# Two binder helices on a DUF1844 domain

The surface at stake is a mostly greasy patch made by two target helices. A proline-rich loop borders it on one side, a short methionine-bearing loop lies on another, and acidic residues line one edge. The target is a DUF1844 domain-containing protein from Pirellulaceae, and the binder is a 90-residue minibinder. Structures and binding outcomes alike are computed, not measured.

Target sequence: MSEPNNEPELVVDNDWKSQVEKEKTAPAESPDADDPTASLPPASLAMLISTFYSQAMMALGVMANPSTNEKSTDLMMAKHFIDTLEMLQEKTKGNTDDEEDKMFDEVLHLLRMAYVGAKKG

Starting binder sequence: SLSRYLRYLLRYFRAMFRALRDAGEPFRLALRLFVKIVRDFAEASDDDDEEVEEILEAFEAIEERADESGGEDDEELFEKIFDYLDDALD

The predicted pose of the binder on its target:
Amino acid sequence: MSEPNNEPELVVDNDWKSQVEKEKTAPAESPDADDPTASLPPASLAMLISTFYSQAMMALGVMANPSTNEKSTDLMMAKHFIDTLEMLQEKTKGNTDDEEDKMFDEVLHLLRMAYVGAKKG
Amino acid sequence: SLSRYLRYLLRYFRAMFRALRDAGEPFRLALRLFVKIVRDFAEASDDDDEEVEEILEAFEAIEERADESGGEDDEELFEKIFDYLDDALD
């Protein structure tokens, strides 16, 4: 696979991405402010899934919020994070690899079971 | 540069693993997420990132053992996870 002439991706949104790349030195206080690629991973669905997983676990009272070091239980927010993951799974269908598919299924299964358990008290 | 982001990622997951251990919850899902993120990072980087490769190898071994043991080794594997993360974040 190769795209030597045009970008493999459509560049319709390249204005904001071009601005972001121009602002790679935005954290000018960073020791490697001019290191464009070695300092950042690619965007990943796994990291997004991890984020919603941890948010749901915090809302279920299982994890403390790392910013506050406090546990809290908010089942309405927990359900919201689970519903959001379900929406993401559906919206990304057909554009995920086998590991991402399995991660969606496993995260959602675990969170649904924990949610049911938390409702029973 | 890379170790800075990697350090942030390690701190994020260390907090998650710690919370799971404190709650008595299985860590295997968080471990799979972590390994996937690190693997994707390693594939996007050239082969010259020794820190990413070392982390990936260590946690892939832990992941494989967790899968094989079916949860029987979880206390030992948590200890390995924390020992590694604490050492790497030193």
């Amino acid at each position: 696979m190769s795209e030597p002439n045009n970008e493999p991706e459509l560049v319709v949104d390249n204005d904001w991405k071009s601005q972001v790349e121009k602002e790679k030195t935005a954290p000018a206080e960073s020791p490697d402010a001019d290191d464009p690629t070695a300092s950042l991973p690619p965007a990943s669905l796994a990291m997004l899934i991890s984020t919603f997983y941890s948010q749901a676990m915090m809302a279920l009272g299982v994890m403390a919020n790392p910013s506050t070091n406090e546990k809290s239980t908010d089942l309405m927010m927990a359900k919201h994070f689970i519903d959001t993951l379900e929406m993401l799974q559906e919206k990304t269908k057909g554009n995920t690899d086998d590991e991402e598919d399995k991660m969606f299924d496993e995260v959602l299964h675990l969170l649904r079971m924990a949610y049911v358990g938390a409702k029973k008290g | 540069s890379l170790s800075r982001y990697l350090r942030y990622l390690l701190r994020y997951f260390r907090a998650m693993f710690r919370a799971l251990r404190d709650a008595g919850e299985p860590f295997r899902l968080a471990l799979r997420l972590f390994v996937k993120i690190v693997r994707d990072f390693a594939e996007a980087s050239d082969d010259d990132d020794e820190e990413v490769e070392e982390i990936l190898e260590a946690f892939e071994a832990i992941e494989e053992r967790a899968d094989e043991s079916g949860g029987e080794d979880d206390e030992e594997l948590f200890e390995k996870i924390f020992d590694y993360l604490d050492d790497a974040l030193d």

The binder lays its helix 1 and helix 2 on this patch. In the starting model, helix 1 uses Y5 on the target's P41, Y12 on M47, S50 and S54, and M16 and A19 on M63. Helix 2 sets L29, L33 and I37 on the greasy helix faces, while K36 and R39 meet the acidic D97 and E99. Every mutation below is in the binder.

## Helix 2 beside the target's E99–L110 helix

The first mutant, F13P/L29S, is a poorer predicted binder than the start, which remains the running best. L29 packs on the target's Y53, E106 and V107, whereas F13 only grazes S50. The mutant has no reliable pose, so its new contacts can't be read. Proline disrupts helices and serine gives up greasy bulk; either could be to blame.

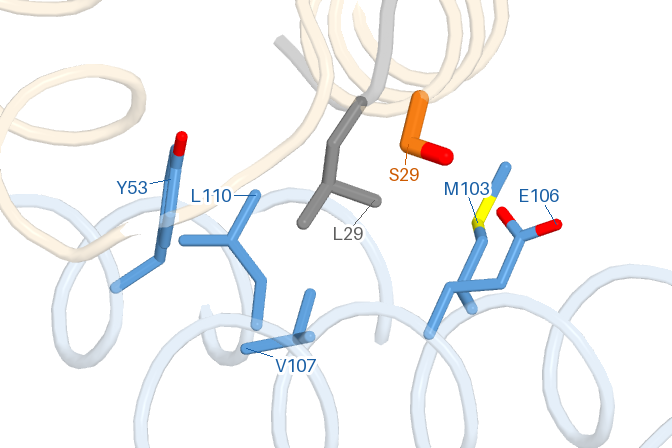
Close-up of L29S laid onto the earlier design's pose, with the old side chain gray, the new one orange and the target's Y53, M103, E106, V107 and L110 blue. These views use one predicted model apiece and draw its polar contacts as dashes; a bond that most other predictions lack is treated as absent in the text.

R39M, tested alone, also has lower predicted affinity and is dropped. R39 forms a salt bridge with the target's E99. Methionine carries no charge to replace it, which may be the cost, though again the model finds no dependable pose.

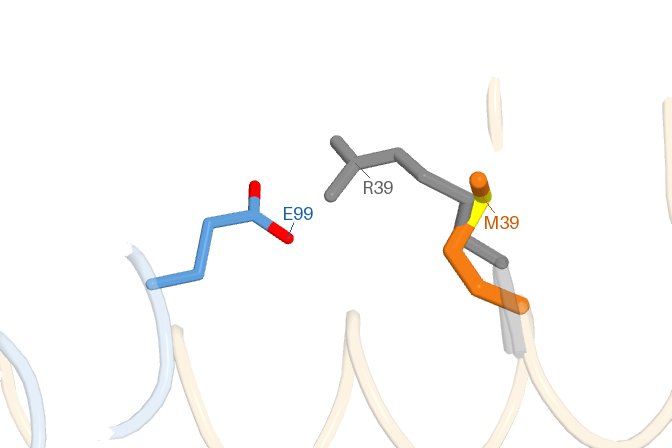
Close-up of R39M laid onto the earlier design's pose, beside the target's E99.

## The proline loop and the helix behind it

With A19V/F41W, predicted affinity is essentially unchanged, and the running best stays. V19 keeps A19's packing on the target's M63 and adds A64. W41 reaches beyond F41's partner P41 to L40 and P42, with a hydrogen bond to S39. The pose shifts too: P26 now packs on L110 and its backbone hydrogen-bonds to Y53, while D49 hydrogen-bonds to S39. The contacts don't explain why these additions bring no predicted gain.

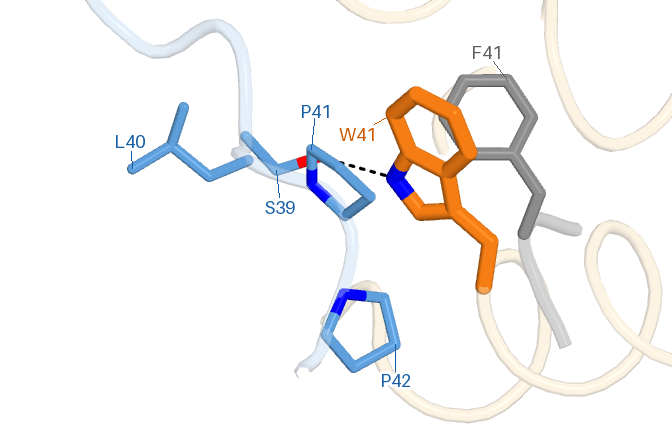
Close-up of F41W with the target's S39, L40, P41 and P42.

Y12Q/K36P is a poorer predicted binder and is not kept. Y12 packs on the target's M47 and hydrogen-bonds to S54 and the backbone of S50. K36 packs on A46, E99 and M103 and makes salt bridges with D97 and E99. Glutamine lacks the aromatic ring and proline lacks the charge, so either loss may matter. No trustworthy pose shows what replaces them.

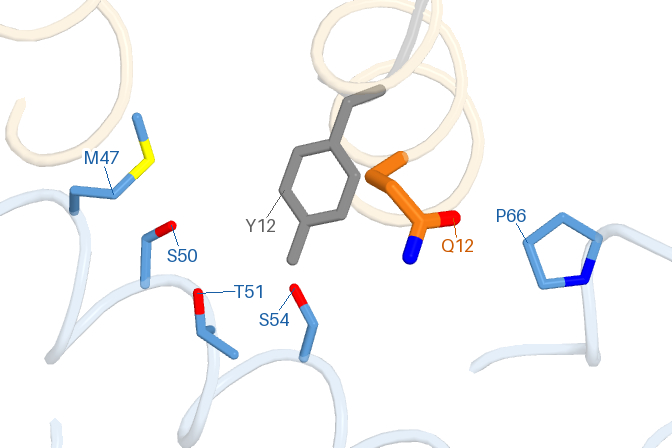
Close-up of Y12Q with the target's M47, S50, T51, S54 and P66.

Next comes L20F/I37M, for which predicted affinity is lower; the running best stands. L20 lightly touches the target's Y53 and M57, and I37 packs on A46 and M47. Both replacements are still hydrophobic, so lost greasiness is an unlikely reason. Without a settled pose, the contacts leave the result unexplained.

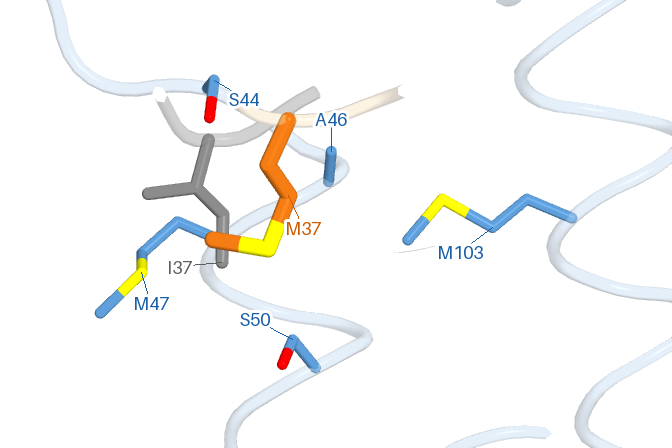
Close-up of I37M with the target's S44, A46, M47, S50 and M103.

Y8L/F41S is a better predicted binder than the start, and both mutations are carried forward. Neither Y8 nor L8 holds a steady target contact, and S41 merely brushes P41, where F41 had packed. Elsewhere the pose shifts: P26 packs on the target's L110 and gives a backbone hydrogen bond to Y53, and L33 gains V107. Similar P26 contacts came with no gain in A19V/F41W, so they can't be the whole explanation.

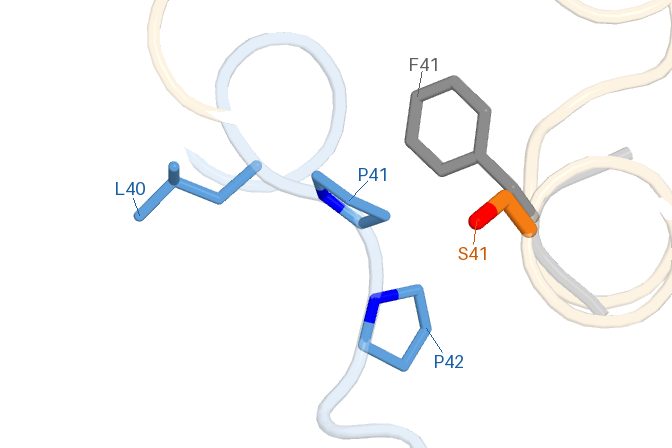
Close-up of F41S with the target's L40, P41 and P42.

Y12F/A19H, built on that new running best, is a poorer predicted binder and is set aside. Phenylalanine keeps the ring of Y12 but not the hydroxyl, so it can't replace the side-chain hydrogen bonds to the target's S54 and S50 backbone. That may hurt, but A19H also puts a larger, polar group where alanine packed on M63. The pair can't be separated, and the pose is unreliable.

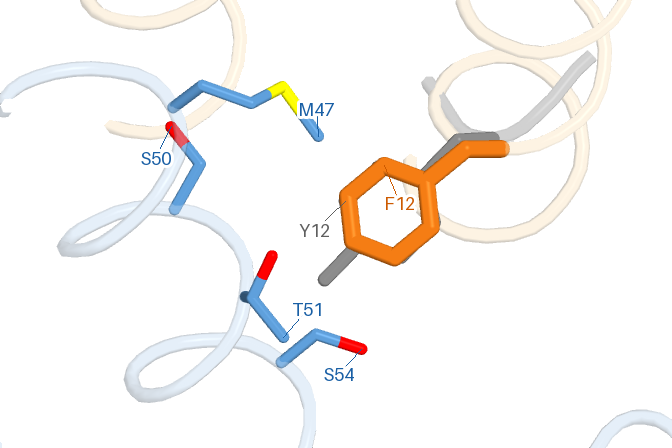
Close-up of Y12F with the target's M47, S50, T51 and S54.

## Helix 1 along the proline loop

For Y5K/I37V, predicted affinity is higher, and the pair joins the running best. K5 leaves Y5's partner P41 for the target's T37 and A38, with a backbone-to-backbone hydrogen bond to A38. V37 keeps I37's packing on A46 and M47. In the shifted pose, L8 meets L40, L9 meets P42 and E25 meets V62, while P26 loses Y53 and L110, and M16 loses S54. The added loop contacts may outweigh those losses.

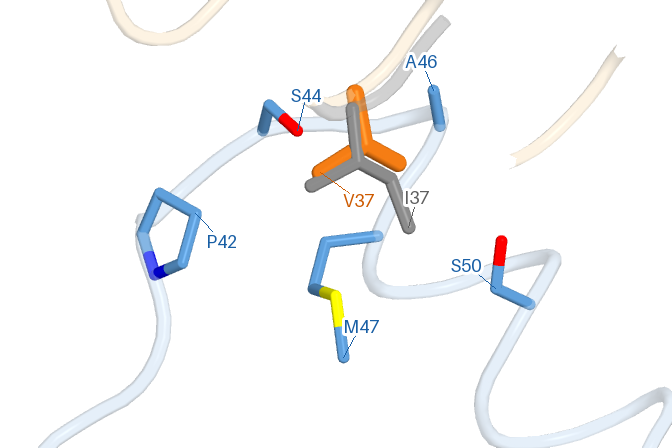
Close-up of I37V with the target's P42, S44, A46, M47 and S50.

L20D/L29V is a far poorer predicted binder, and the running best is unchanged. L20 now packs on the target's M63, and L29 on Y53, E106, V107 and L110. Valine is still greasy, so aspartate's charge beside M63 is the likelier problem, though this pair alone can't prove it. The model offers no firm pose.

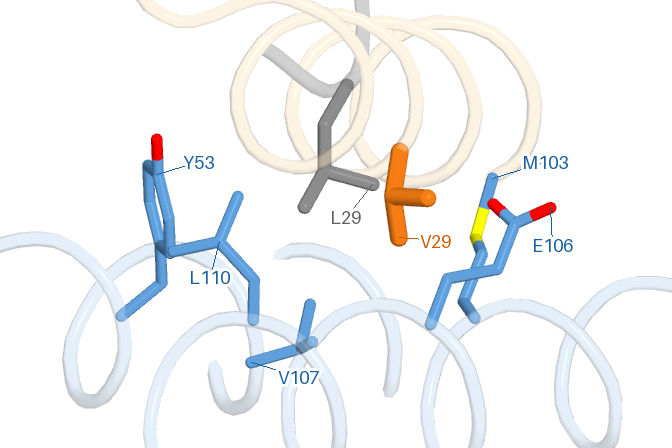
Close-up of L29V laid onto the earlier design's pose, with the target's Y53, M103, E106, V107 and L110.

L8Y/A15D has higher predicted affinity, and both mutations are kept, which returns tyrosine to position 8. Y8 holds the same target residues as L8: S39, L40 and P41. D15 grazes P66, where A15 had no steady contact. R4 gains packing on A33 and a side-chain hydrogen bond to its backbone, while K5 loses its A38 contacts. The contacts don't show which mutation helps.

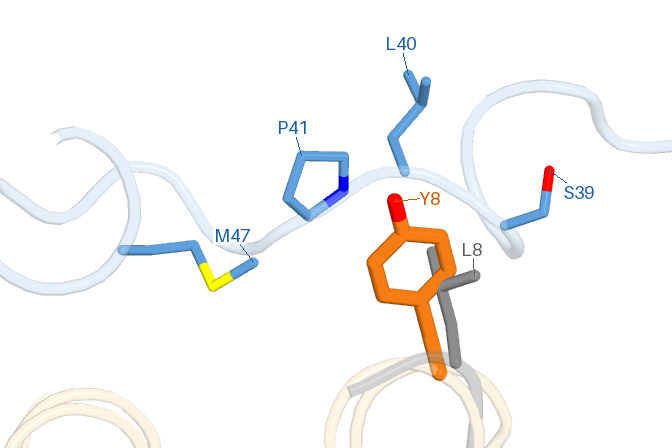
Close-up of L8Y with the target's S39, L40, P41 and M47.

## Across both helices

L33S/R39N is a far poorer predicted binder and is rejected. L33 packs on the target's Y53 and M103; S33 only grazes S50 and M103. N39 makes no steady contact, so R39's salt bridge with E99 is gone, as are R4's contacts with A33. Replacing a greasy side chain with a small polar one probably contributes, but the R39 loss came with it.

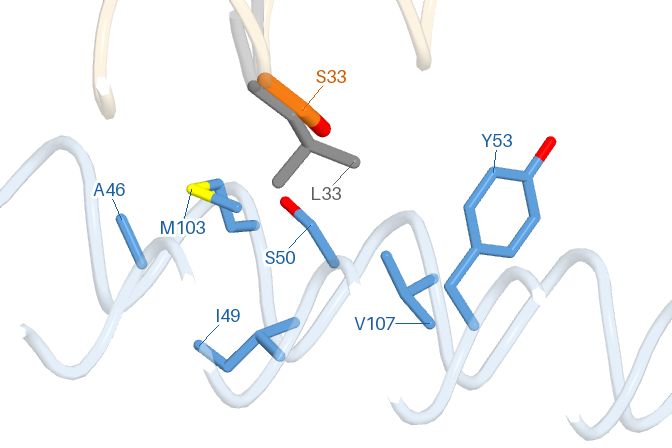
Close-up of L33S with the target's A46, I49, S50, Y53, M103 and V107.

K5H/R39Y leaves predicted affinity about level, so neither mutation is adopted. H5 packs on the target's L40, P41 and P42, where K5 barely met A38. Y39 has no steady contact and gives up the salt bridge with E99. R4 moves from A33 to S39, and L9 from P42 to P41 and M47. The new loop packing may offset the lost charge pair.

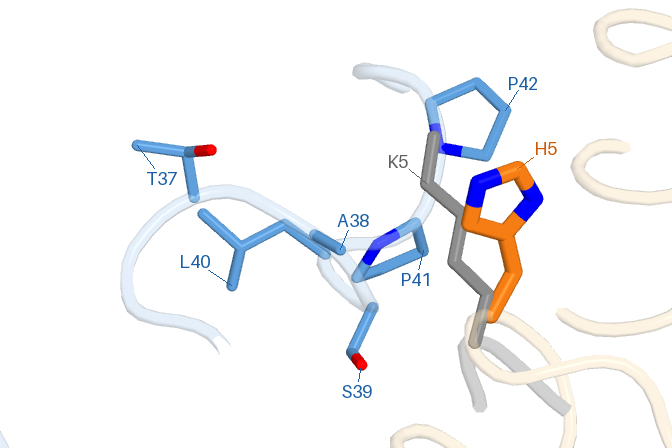
Close-up of K5H with the target's T37, A38, S39, L40, P41 and P42.

With Y8L/L9E, predicted affinity is much lower, and the running best holds. L8 packs on the target's A38 instead of Y8's S39, L40 and P41. E9 still packs on P42, as L9 did, and F13 gains M47 while L33 gains S50. Leucine at 8 already served in an earlier running best, so the charge at position 9 is the stronger suspect.

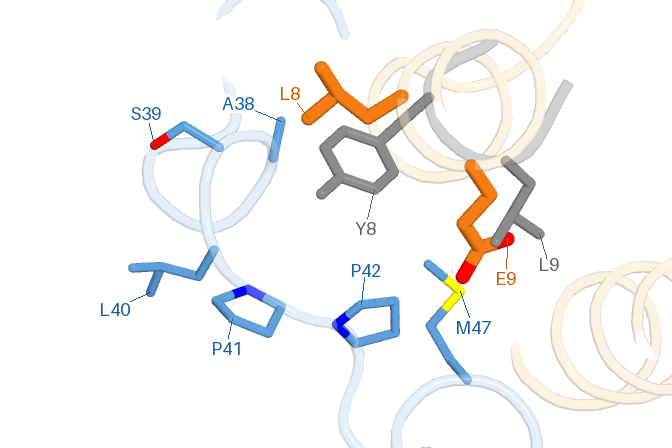
Close-up of Y8L and L9E with the target's A38, S39, L40, P41, P42 and M47.

L20M/K36L is a far poorer predicted binder and is discarded. M20 keeps L20's packing on the target's M63. L36 still packs on A46, E99 and M103 but loses E100 and the salt bridge with D97. R32 also gives up its salt bridge with E106, and R4 its contacts with A33. Removing a positive charge from this acidic edge is a plausible reason.

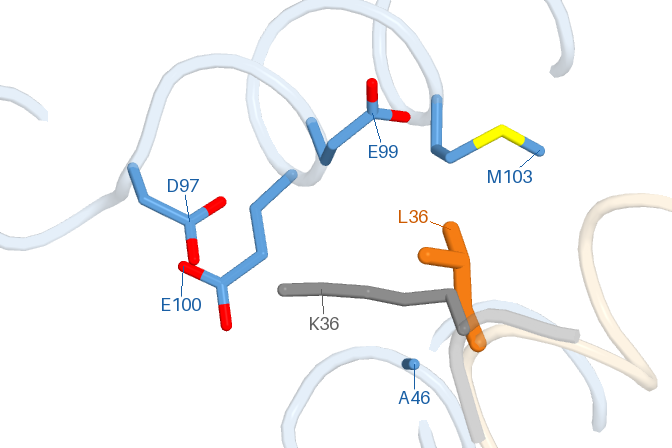
Close-up of K36L with the target's A46, D97, E99, E100 and M103.

## Aliphatic side chains in the interface

V37E, a single mutation, gives a far poorer predicted binder and is not kept. V37 packs on the target's A46 and M47. Glutamate probably fails here because it brings a charge to a greasy spot; no credible pose emerges.

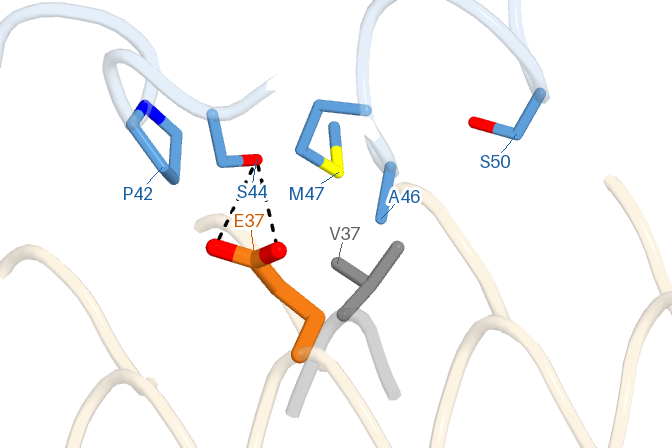
Close-up of V37E with the target's P42, S44, A46, M47 and S50.

L9I, also alone, is a better predicted binder and becomes the running best. I9 packs on the target's P42 just as L9 did, while R4 loses its packing and hydrogen bond at A33. Nothing in the contacts accounts for the gain.

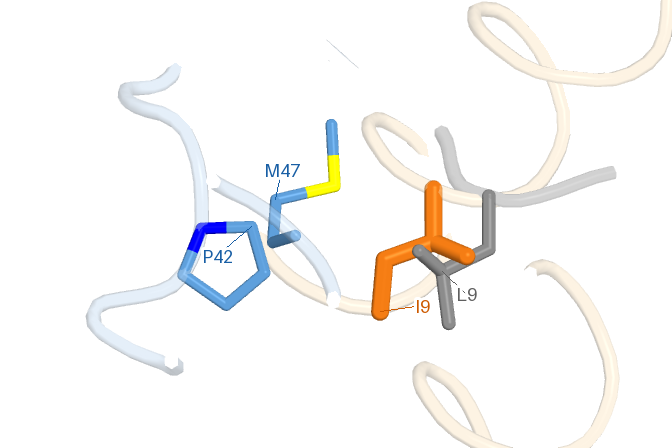
Close-up of L9I with the target's P42 and M47.

L29V on its own makes no real difference to predicted affinity, and L29 is retained. V29 keeps the target's Y53, V107 and L110 but drops E106, while L33 gains I49. The smaller side chain is still hydrophobic, which may be enough here.

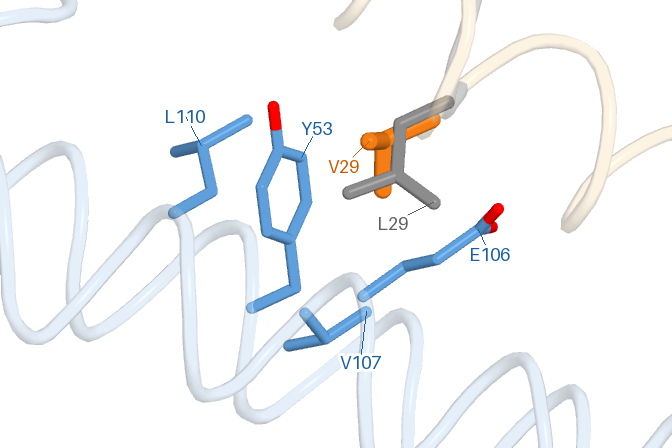
Close-up of L29V with the target's Y53, E106, V107 and L110.

## The final interface and what the target wants

The L9I mutant is the overall best, a far better predicted binder than the start. It differs by Y5K, L9I, A15D, I37V and F41S.

Final binder sequence: SLSRKLRYILRYFRDMFRALRDAGEPFRLALRLFVKVVRDSAEASDDDDEEVEEILEAFEAIEERADESGGEDDEELFEKIFDYLDDALD

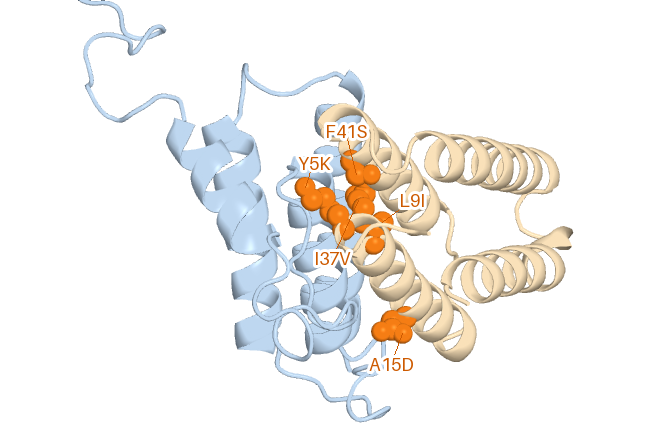
The whole final complex, with the target pale blue, the binder pale orange and the side chains that differ from the start shown as orange spheres.

The predictions favor greasy side chains at the center. Position 37 suits valine against the target's A46 and M47, and glutamate there is clearly disfavored. Position 29 accepts leucine or valine against Y53, V107 and L110. Isoleucine is preferred over leucine at 9, beside P42. Leucine at 33 and 20 looks valuable near Y53, M103 and M63, but every replacement there was tested in a pair.

Y12 appears to need both its ring and its hydroxyl, and K36 its positive charge near D97 and E99, with the same caution about pairs. R39 is less settled: methionine alone is disfavored, yet tyrosine is tolerated alongside K5H. Along the proline loop, positions 5, 8 and 41 are more forgiving. What the predictions advise against is a negative charge on the greasy patch and, more tentatively, proline within either helix.